Mutations in an antibody Fv against a RelE/ParE family toxin

The target was a type II toxin-antitoxin system RelE/ParE family toxin from Methanoregula sp., possibly a single domain of it.

Target (residues unprefixed): MDIVGFKTPELQAICESEREANRKLGAPCAKKLRTRLSEIQAAPFATNLPAGNPHELKRERAGEYSLSLVGLVRLTFVPANSPVPTKDGRIDWSKVNKVTIEYIGNYHDY

Starting Fv (heavy chain H: and light chain L:, each numbered sequentially): VH: EVQLVESGGGLVQPGGSLRLSCAASGLTLSDNSMRWVRQAPGKGLEWVSLIDEDGKTEYADSVKGRFIISRHNSKNILYLQMNSLRAEDTAVYFCARVYSLGRLDVWGQGTAVTVSA VL: DIQLTQSPSFLSASVGDRVTITCRASQGIGYRLAWYQQKPGRAPKLLIYAASILKSGVPSRFSGSGSGTVFTLTISSLQPEDFATYYCQQYYSDPWTFGQGTKLEIK

Folding the sequences together gives this model.
Amino acid sequence: MDIVGFKTPELQAICESEREANRKLGAPCAKKLRTRLSEIQAAPFATNLPAGNPHELKRERAGEYSLSLVGLVRLTFVPANSPVPTKDGRIDWSKVNKVTIEYIGNYHDY
Amino acid sequence: EVQLVESGGGLVQPGGSLRLSCAASGLTLSDNSMRWVRQAPGKGLEWVSLIDEDGKTEYADSVKGRFIISRHNSKNILYLQMNSLRAEDTAVYFCARVYSLGRLDVWGQGTAVTVSA
Amino acid sequence: DIQLTQSPSFLSASVGDRVTITCRASQGIGYRLAWYQQKPGRAPKLLIYAASILKSGVPSRFSGSGSGTVFTLTISSLQPEDFATYYCQQYYSDPWTFGQGTKLEIK
């Protein structure tokens, strides 16, 4: 899939810079982030992601797709296809091949 | 701070050999995909060789069978062994690191190789 | 290997001009294109990746666009420090290849 954007400049800096990723996330989580970004780029579609318990989120985060980093820390992304693929009124993740990085953190506590 | 420093360039006769080194600091070579890229005087950038995190290597057709990319993980040094050198191998040789998102985000300053009789 | 062809190979322009450089790929590469700036005697510097994402710290007068096989780098108001050679580079498949370069001279 093509990563075509980031929700915030802070997310972009974390994904671009090993130093920023280490500082914000710690070294083990930063290494996992790098692995997840590589897997996103290698996968043809979101449903082809090989690891990290890939799944769509619900409720307050509906429309996001989640990958595990370390512990409770997650990486999420949203579709960037135009138009966004749908089936039965829901996002068809099997056809999503462009993404924007949306969030890195622990959404379970907040 | 991430740094790459190339060394081992110099003047060599056609048919000769050189080994280039790229010393890395602030990164672990075995966790990174690495590239050698060269630039002939007044010319553009040309990829030369790569080594991935898994140790998989590839070479440009112009150097295949003559150049060998390798790394020493405990010393954190990337190498380019250049054999059977030709005049057209005259260039500045850069090492570069691939980071996330498929970018060459860190480059060394380069080391100059001149192949001349 | 994926061939990248830049146009023009050479460009002369004045400070304040809008400059556009094109890169054409020999096959579809999606959005996996980067742009580098190189000044004489220096290593290349990344400006843009993913066709249009400006690297943090790069001036906003630089922009990129395109997808598939045709990509552009635009400098909206040329500055004296923008005198350099510009390269496109694909990272769709190994080996990651470069365009032949566009030398930008300022008059």

Every structure described, and every gain, loss or lack of change in binding, was computed rather than measured.

The first variant combined H:L101F, H:R103I and L:R32N, and was predicted to diminish binding greatly. H:Leu101 had rested against Ile3 and Phe6, and H:Arg103 had hydrogen-bonded to the Glu16 backbone. L:Arg32 had formed a salt bridge with Asp2 and hydrogen bonds to the backbones of Met1 and Gln41. No reliable pose emerged, though losing both arginines plausibly contributed.

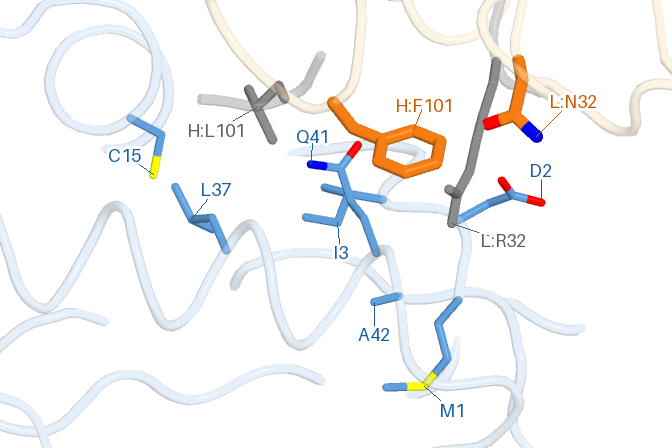
H:L101F and L:R32N laid onto the earlier pose near Met1, Asp2, Ile3 and Gln41, with old side chains gray, new ones orange and target residues blue. Throughout, dashed lines are the polar contacts of just the one model drawn; the text counts only contacts that most of the models share.

H:S100M left predicted affinity essentially unchanged. Serine had touched Leu37 and hydrogen-bonded to the Cys15 backbone, whereas methionine lay against both residues without that bond. Added nonpolar contact may have offset the polar loss. The starting design remained the current lead.

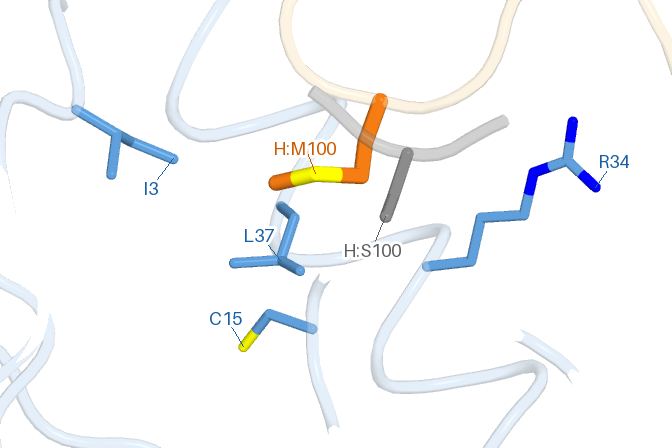
H:S100M beside Cys15, Arg34 and Leu37.

Pairing H:Y99N with L:I53T came out far behind in the prediction. H:Tyr99 had lain across Glu16, Ser17, Glu18 and Arg34, while L:Ile53 had covered Val4 and Phe6. Both replacements offered less nonpolar surface, but without a dependable pose the cause remained uncertain.

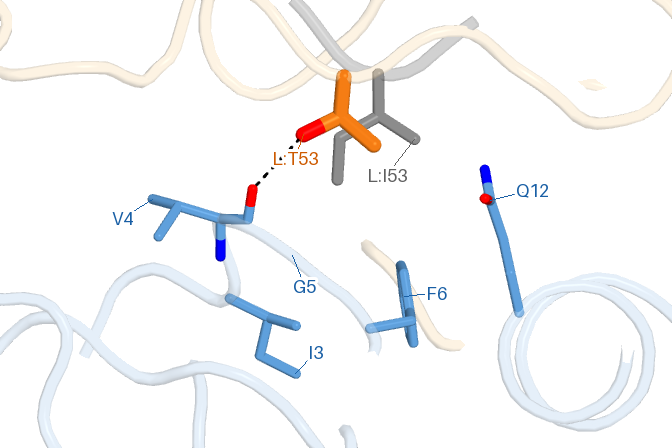
L:I53T near Val4 and Phe6.

With H:L27G and L:Y49D, predicted affinity was much lower, and the complex could not be modelled with confidence. H:Leu27 had only grazed Glu18, but the framework residue L:Tyr49 had contacted Phe6 and hydrogen-bonded to Glu16. Aspartate would remove the ring and bring a negative charge toward that glutamate, a likely liability.

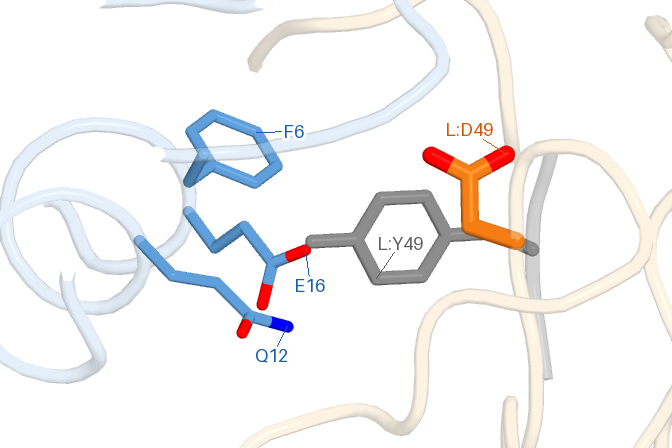
L:Y49D near Phe6, Gln12 and Glu16.

L:Y31L was predicted to boost binding, and this variant became the current lead. Tyrosine had contacted Asp2, Val4 and Lys98, while leucine kept only Asp2. H:Ser100 also lost its bond to Cys15, and H:Leu101 its contact with Phe6. These losses did not explain the gain.

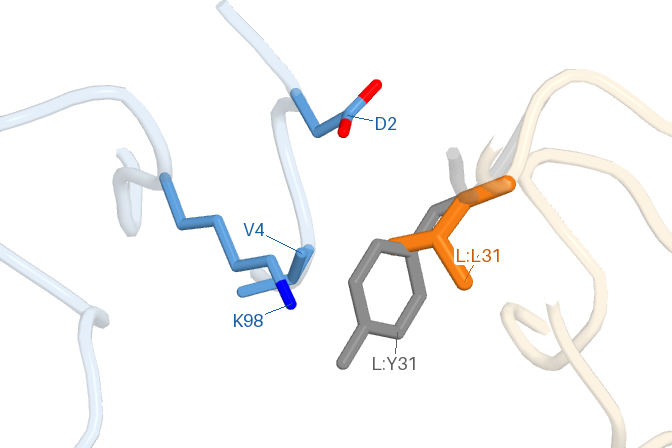
L:Y31L beside Asp2, Val4 and Lys98.

The combination of H:Y99G and H:S100M came out ahead in the prediction, and both were carried forward. Glycine gave up the tyrosine's broad contact. Where serine had made only glancing contacts, methionine settled against Cys15, Glu18, Leu33, Arg34 and Leu37. H:Leu101 reached Phe6 and Leu37, although H:Val98 lost its backbone bond to Arg34 and H:Arg103 released Glu16. Since methionine alone had been neutral earlier, removing the neighboring ring may have let the CDR-H3 loop seat it better.

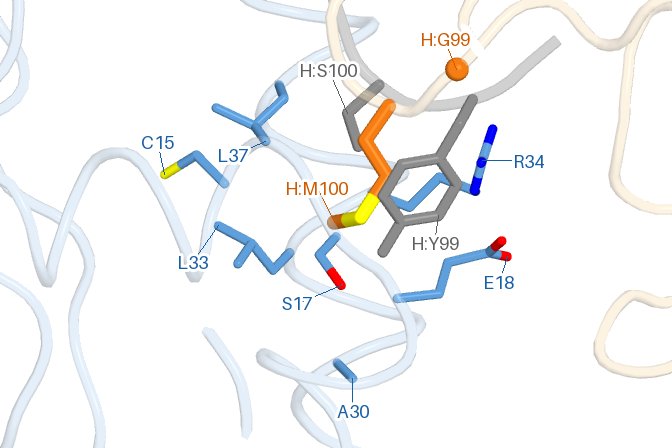
H:Y99G and H:S100M among Cys15, Glu18, Leu33, Arg34 and Leu37.

Together, H:G102H, L:L54N and L:K55R made little difference to predicted affinity and were not adopted. Histidine added contact with Ser38 and Gln41, including a hydrogen bond to Ser38, without net benefit. L:Asn54 kept the leucine's backbone bond to Gln12, and L:Arg55, like the lysine, only brushed Gln12 and Glu16.

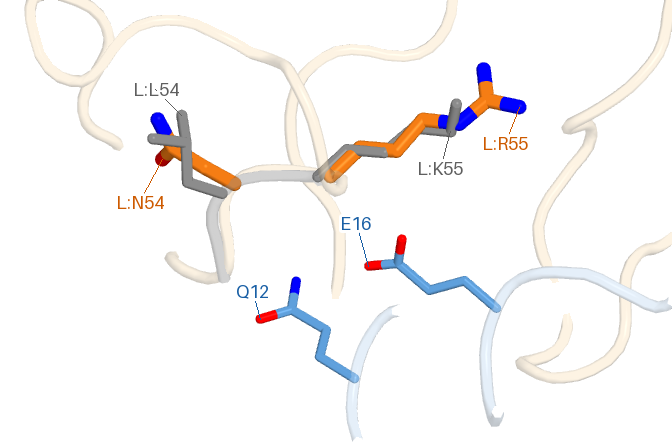
L:L54N and L:K55R near Gln12 and Glu16.

H:G99M was predicted to diminish binding severely. Glycine had scarcely met Arg34, and methionine yielded no trustworthy pose. Tyrosine had been tolerated here beside H:Ser100, so the loop may have lacked room, or needed glycine's flexibility, once H:Met100 was in place.

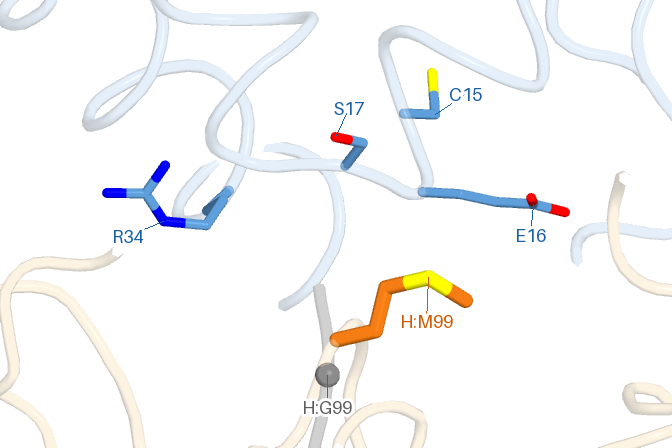
H:G99M near Cys15, Glu16, Ser17 and Arg34.

For H:D105H with L:L54N, predicted affinity was lower. Histidine, like the aspartate, stayed at the fringe of Glu16, the backbone bond from L:54 to Gln12 persisted, and L:Tyr49 gained contact with Phe6. Nothing in these contacts accounted for the decline.

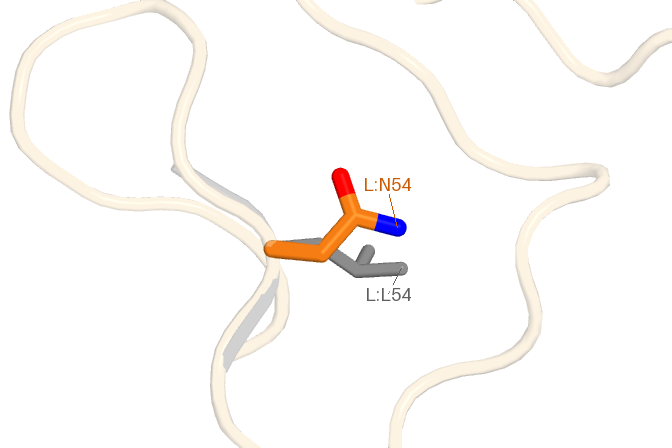
L:L54N, with no target residue close enough to be drawn.

A variant carrying H:L27F, H:V98T and L:I53M fell far behind in the prediction. Phenylalanine remained marginal to Glu18, and methionine added Gly5 to the isoleucine's contacts with Val4 and Phe6. Threonine, however, lost the valine's faint contact with Arg34, and H:Asn32 lost its hydrogen bond there. A looser hold on Arg34 may have contributed, though no single mutation could be blamed.

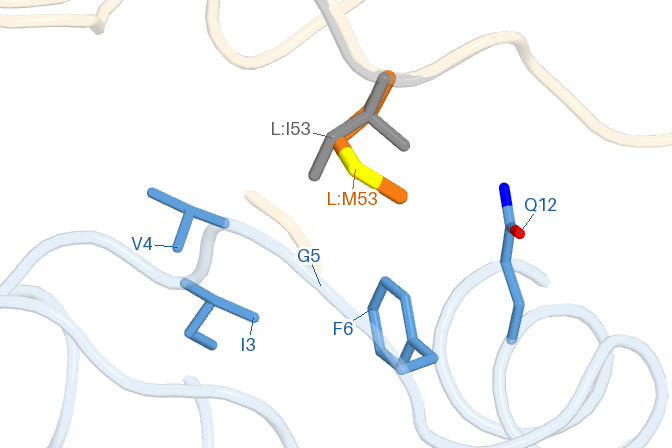
L:I53M beside Val4, Gly5 and Phe6.

On its own, H:D105H was predicted to diminish binding. Both side chains barely reached Glu16, leaving the loss unexplained by contacts. This mutation could therefore have accounted for the earlier decline alongside L:L54N.

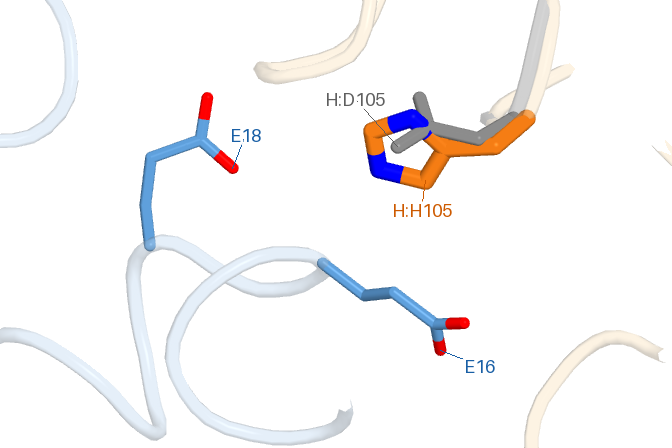
H:D105H near Glu16 and Glu18.

H:D105H together with L:K55R came out behind in the prediction. Both positions stayed peripheral, H:105 near Glu16 and L:55 near Gln12 and Glu16. H:Val98 regained its backbone bond to Arg34, L:Leu31 met Lys98 and L:Tyr49 met Phe6, yet these additions did not rescue the variant.

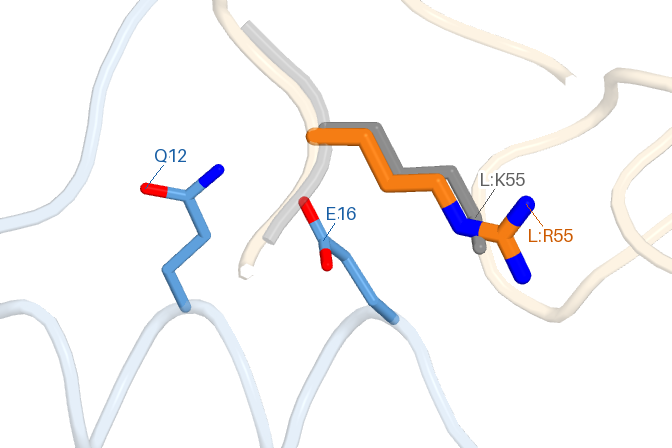
L:K55R near Gln12 and Glu16.

Predicted affinity was far lower with H:M100D. Aspartate formed a salt bridge with Arg34 and a backbone hydrogen bond to Gln41, but surrendered the methionine's contacts with Cys15, Glu18, Leu33 and Leu37. H:Leu101 also came away from Cys15 and Leu37. An ion pair apparently could not repay the cost of placing a charge in this partly nonpolar site.

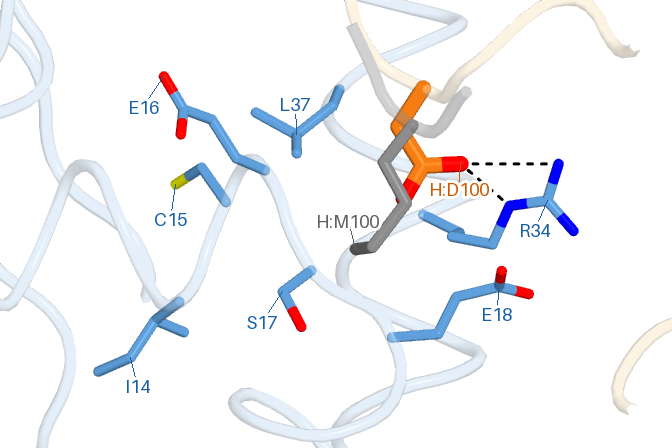
H:M100D among Cys15, Glu18, Arg34 and Leu37.

H:L27K and L:L54N together were predicted to boost binding, giving a new current lead. Lysine made no lasting target contact where leucine had skimmed Glu18, and asparagine preserved the backbone bond to Gln12. H:Asp31 lost its salt bridge with Lys31, and H:Asn32 its bond to Arg34. H:Arg97 was no longer close to Arg34, so reduced repulsion may have helped, although the same separation had occurred in the unfavorable variant containing H:V98T.

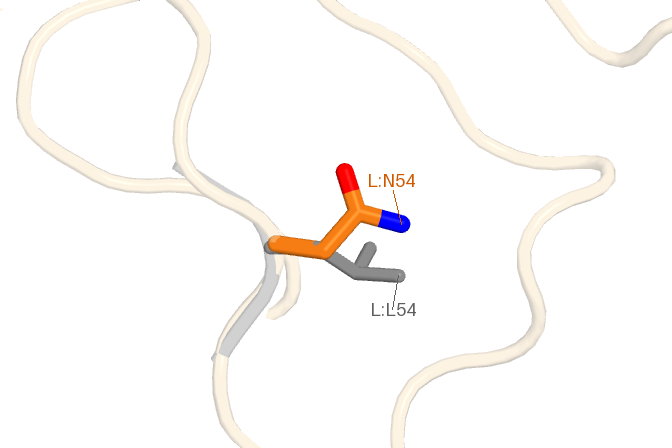
L:L54N, shown without target residues because none lay close enough.

Combining H:G99L, H:G102Y and L:I53T was predicted to diminish binding sharply. Tyrosine hydrogen-bonded to Ser38 and lay against Gln41, while threonine traded the isoleucine's packing on Val4 and Phe6 for a bond to the Val4 backbone. Leucine hardly engaged Glu16, and H:Met100 lost Ser17 and Glu18. Crowding at H:99 and lost nonpolar contact at L:53 were both plausible causes.

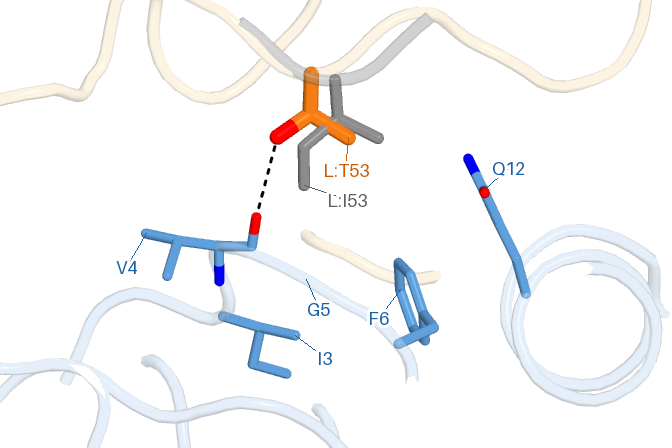
L:I53T beside Val4 and Phe6.

The set of H:M100H, H:G102E and L:Y49F came out far behind in the prediction. Histidine bonded to the Cys15 backbone but lacked the methionine's contacts with Ala21, Leu33 and Leu37, and glutamate merely skirted Ser38 and Gln41. Phenylalanine kept Phe6 but, having no hydroxyl, lost the bond to Glu16. These losses seemingly outweighed a new salt bridge between H:Arg103 and Glu16.

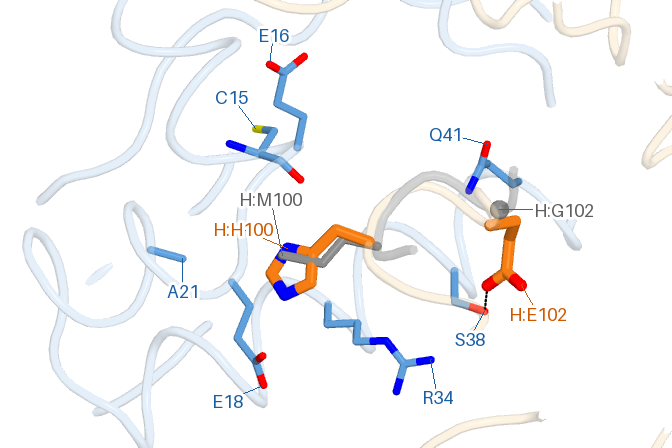
H:M100H and H:G102E near Cys15, Glu16, Arg34, Ser38 and Gln41.

With H:D31Q, H:N32D and L:Y49T, predicted affinity was much lower. H:Asp32 formed a salt bridge with Arg34, which asparagine had only grazed, but H:Gln31 lost the aspartate's backbone bond to that arginine. Threonine kept none of the tyrosine's contacts with Phe6 and Glu16, probably because it was too short.

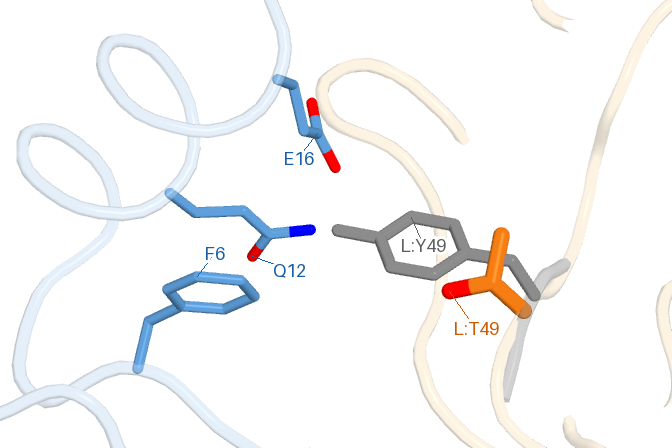
L:Y49T near Phe6, Gln12 and Glu16.

H:L29S, H:D105H and L:K55R jointly came out ahead in the prediction and were retained. Serine hydrogen-bonded to Arg34, whereas leucine had made no stable target contact. Arg34 also gained a salt bridge from H:Asp31 and a hydrogen bond from H:Asn32. Histidine now lay against Glu16 and bonded to its backbone, while L:Arg55 stayed peripheral. H:Met100 gained a backbone bond to Gln41 but lost Leu33, and H:Leu101 lost Leu37. The other two mutations had been unfavorable as a pair, so serine may have tipped the balance by reorganizing CDR-H1, but the lead had also acquired H:L27K and L:L54N since then.

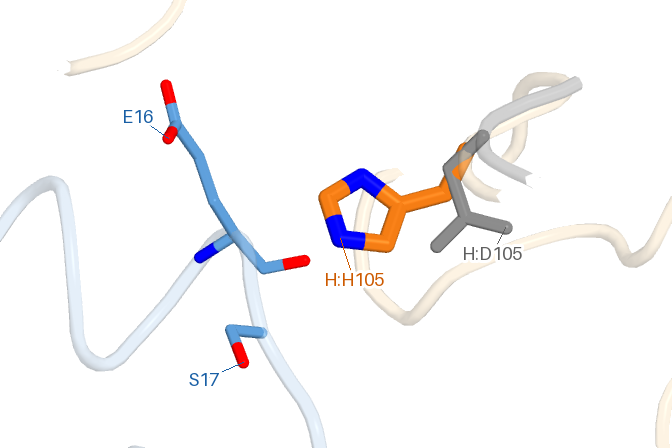
H:D105H beside Glu16 and Ser17.

This variant was the best overall, with a confidently modelled interface and far higher predicted affinity than the starting Fv. It carried H:L27K, H:L29S, H:Y99G, H:S100M, H:D105H, L:Y31L, L:L54N and L:K55R.

Final Fv: VH: EVQLVESGGGLVQPGGSLRLSCAASGKTSSDNSMRWVRQAPGKGLEWVSLIDEDGKTEYADSVKGRFIISRHNSKNILYLQMNSLRAEDTAVYFCARVGMLGRLHVWGQGTAVTVSA VL: DIQLTQSPSFLSASVGDRVTITCRASQGIGLRLAWYQQKPGRAPKLLIYAASINRSGVPSRFSGSGSGTVFTLTISSLQPEDFATYYCQQYYSDPWTFGQGTKLEIK

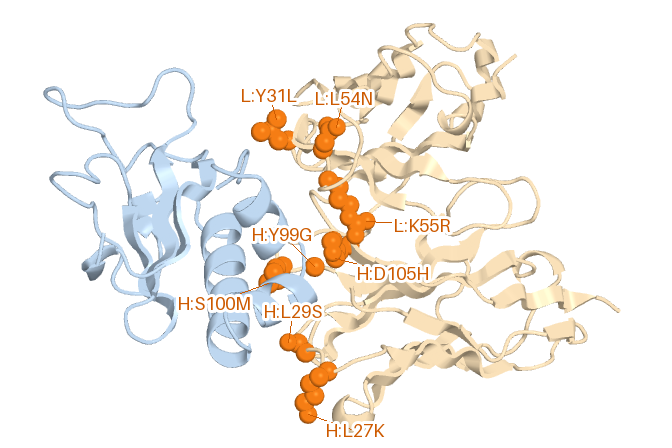
The whole final complex, with the target pale blue, the binder pale orange and side chains differing from the start as orange spheres.

Overall, the predictions favored a nonpolar CDR-H3 tip against the helical surface around Cys15 and Arg34: flexible methionine at H:100, glycine beside it at H:99, and leucine at H:101 reaching Phe6. Around it they favored polar partners for the target's charges. H:Ser29, H:Asp31 and H:Asn32 held Arg34, H:Arg97 paired with Glu18, and L:Arg32 with Asp2. Glu16 was held by L:Tyr49, L:Ser56 and H:His105, the last appearing in a favorable variant only after other changes. In the light chain, the preferred designs also had leucine at L:31, isoleucine at L:53 over Val4 and Phe6, and a backbone bond from L:54 to Gln12.

The clearest things to avoid, according to the predictions, were a negative charge at H:100 and a bulky side chain at H:99 next to H:Met100. Every replacement of L:Tyr49 or L:Ile53 also fared poorly, though always alongside other mutations. New hydrogen bonds and salt bridges generally did not compensate when nonpolar packing at H:100 or L:53 was given up to make them.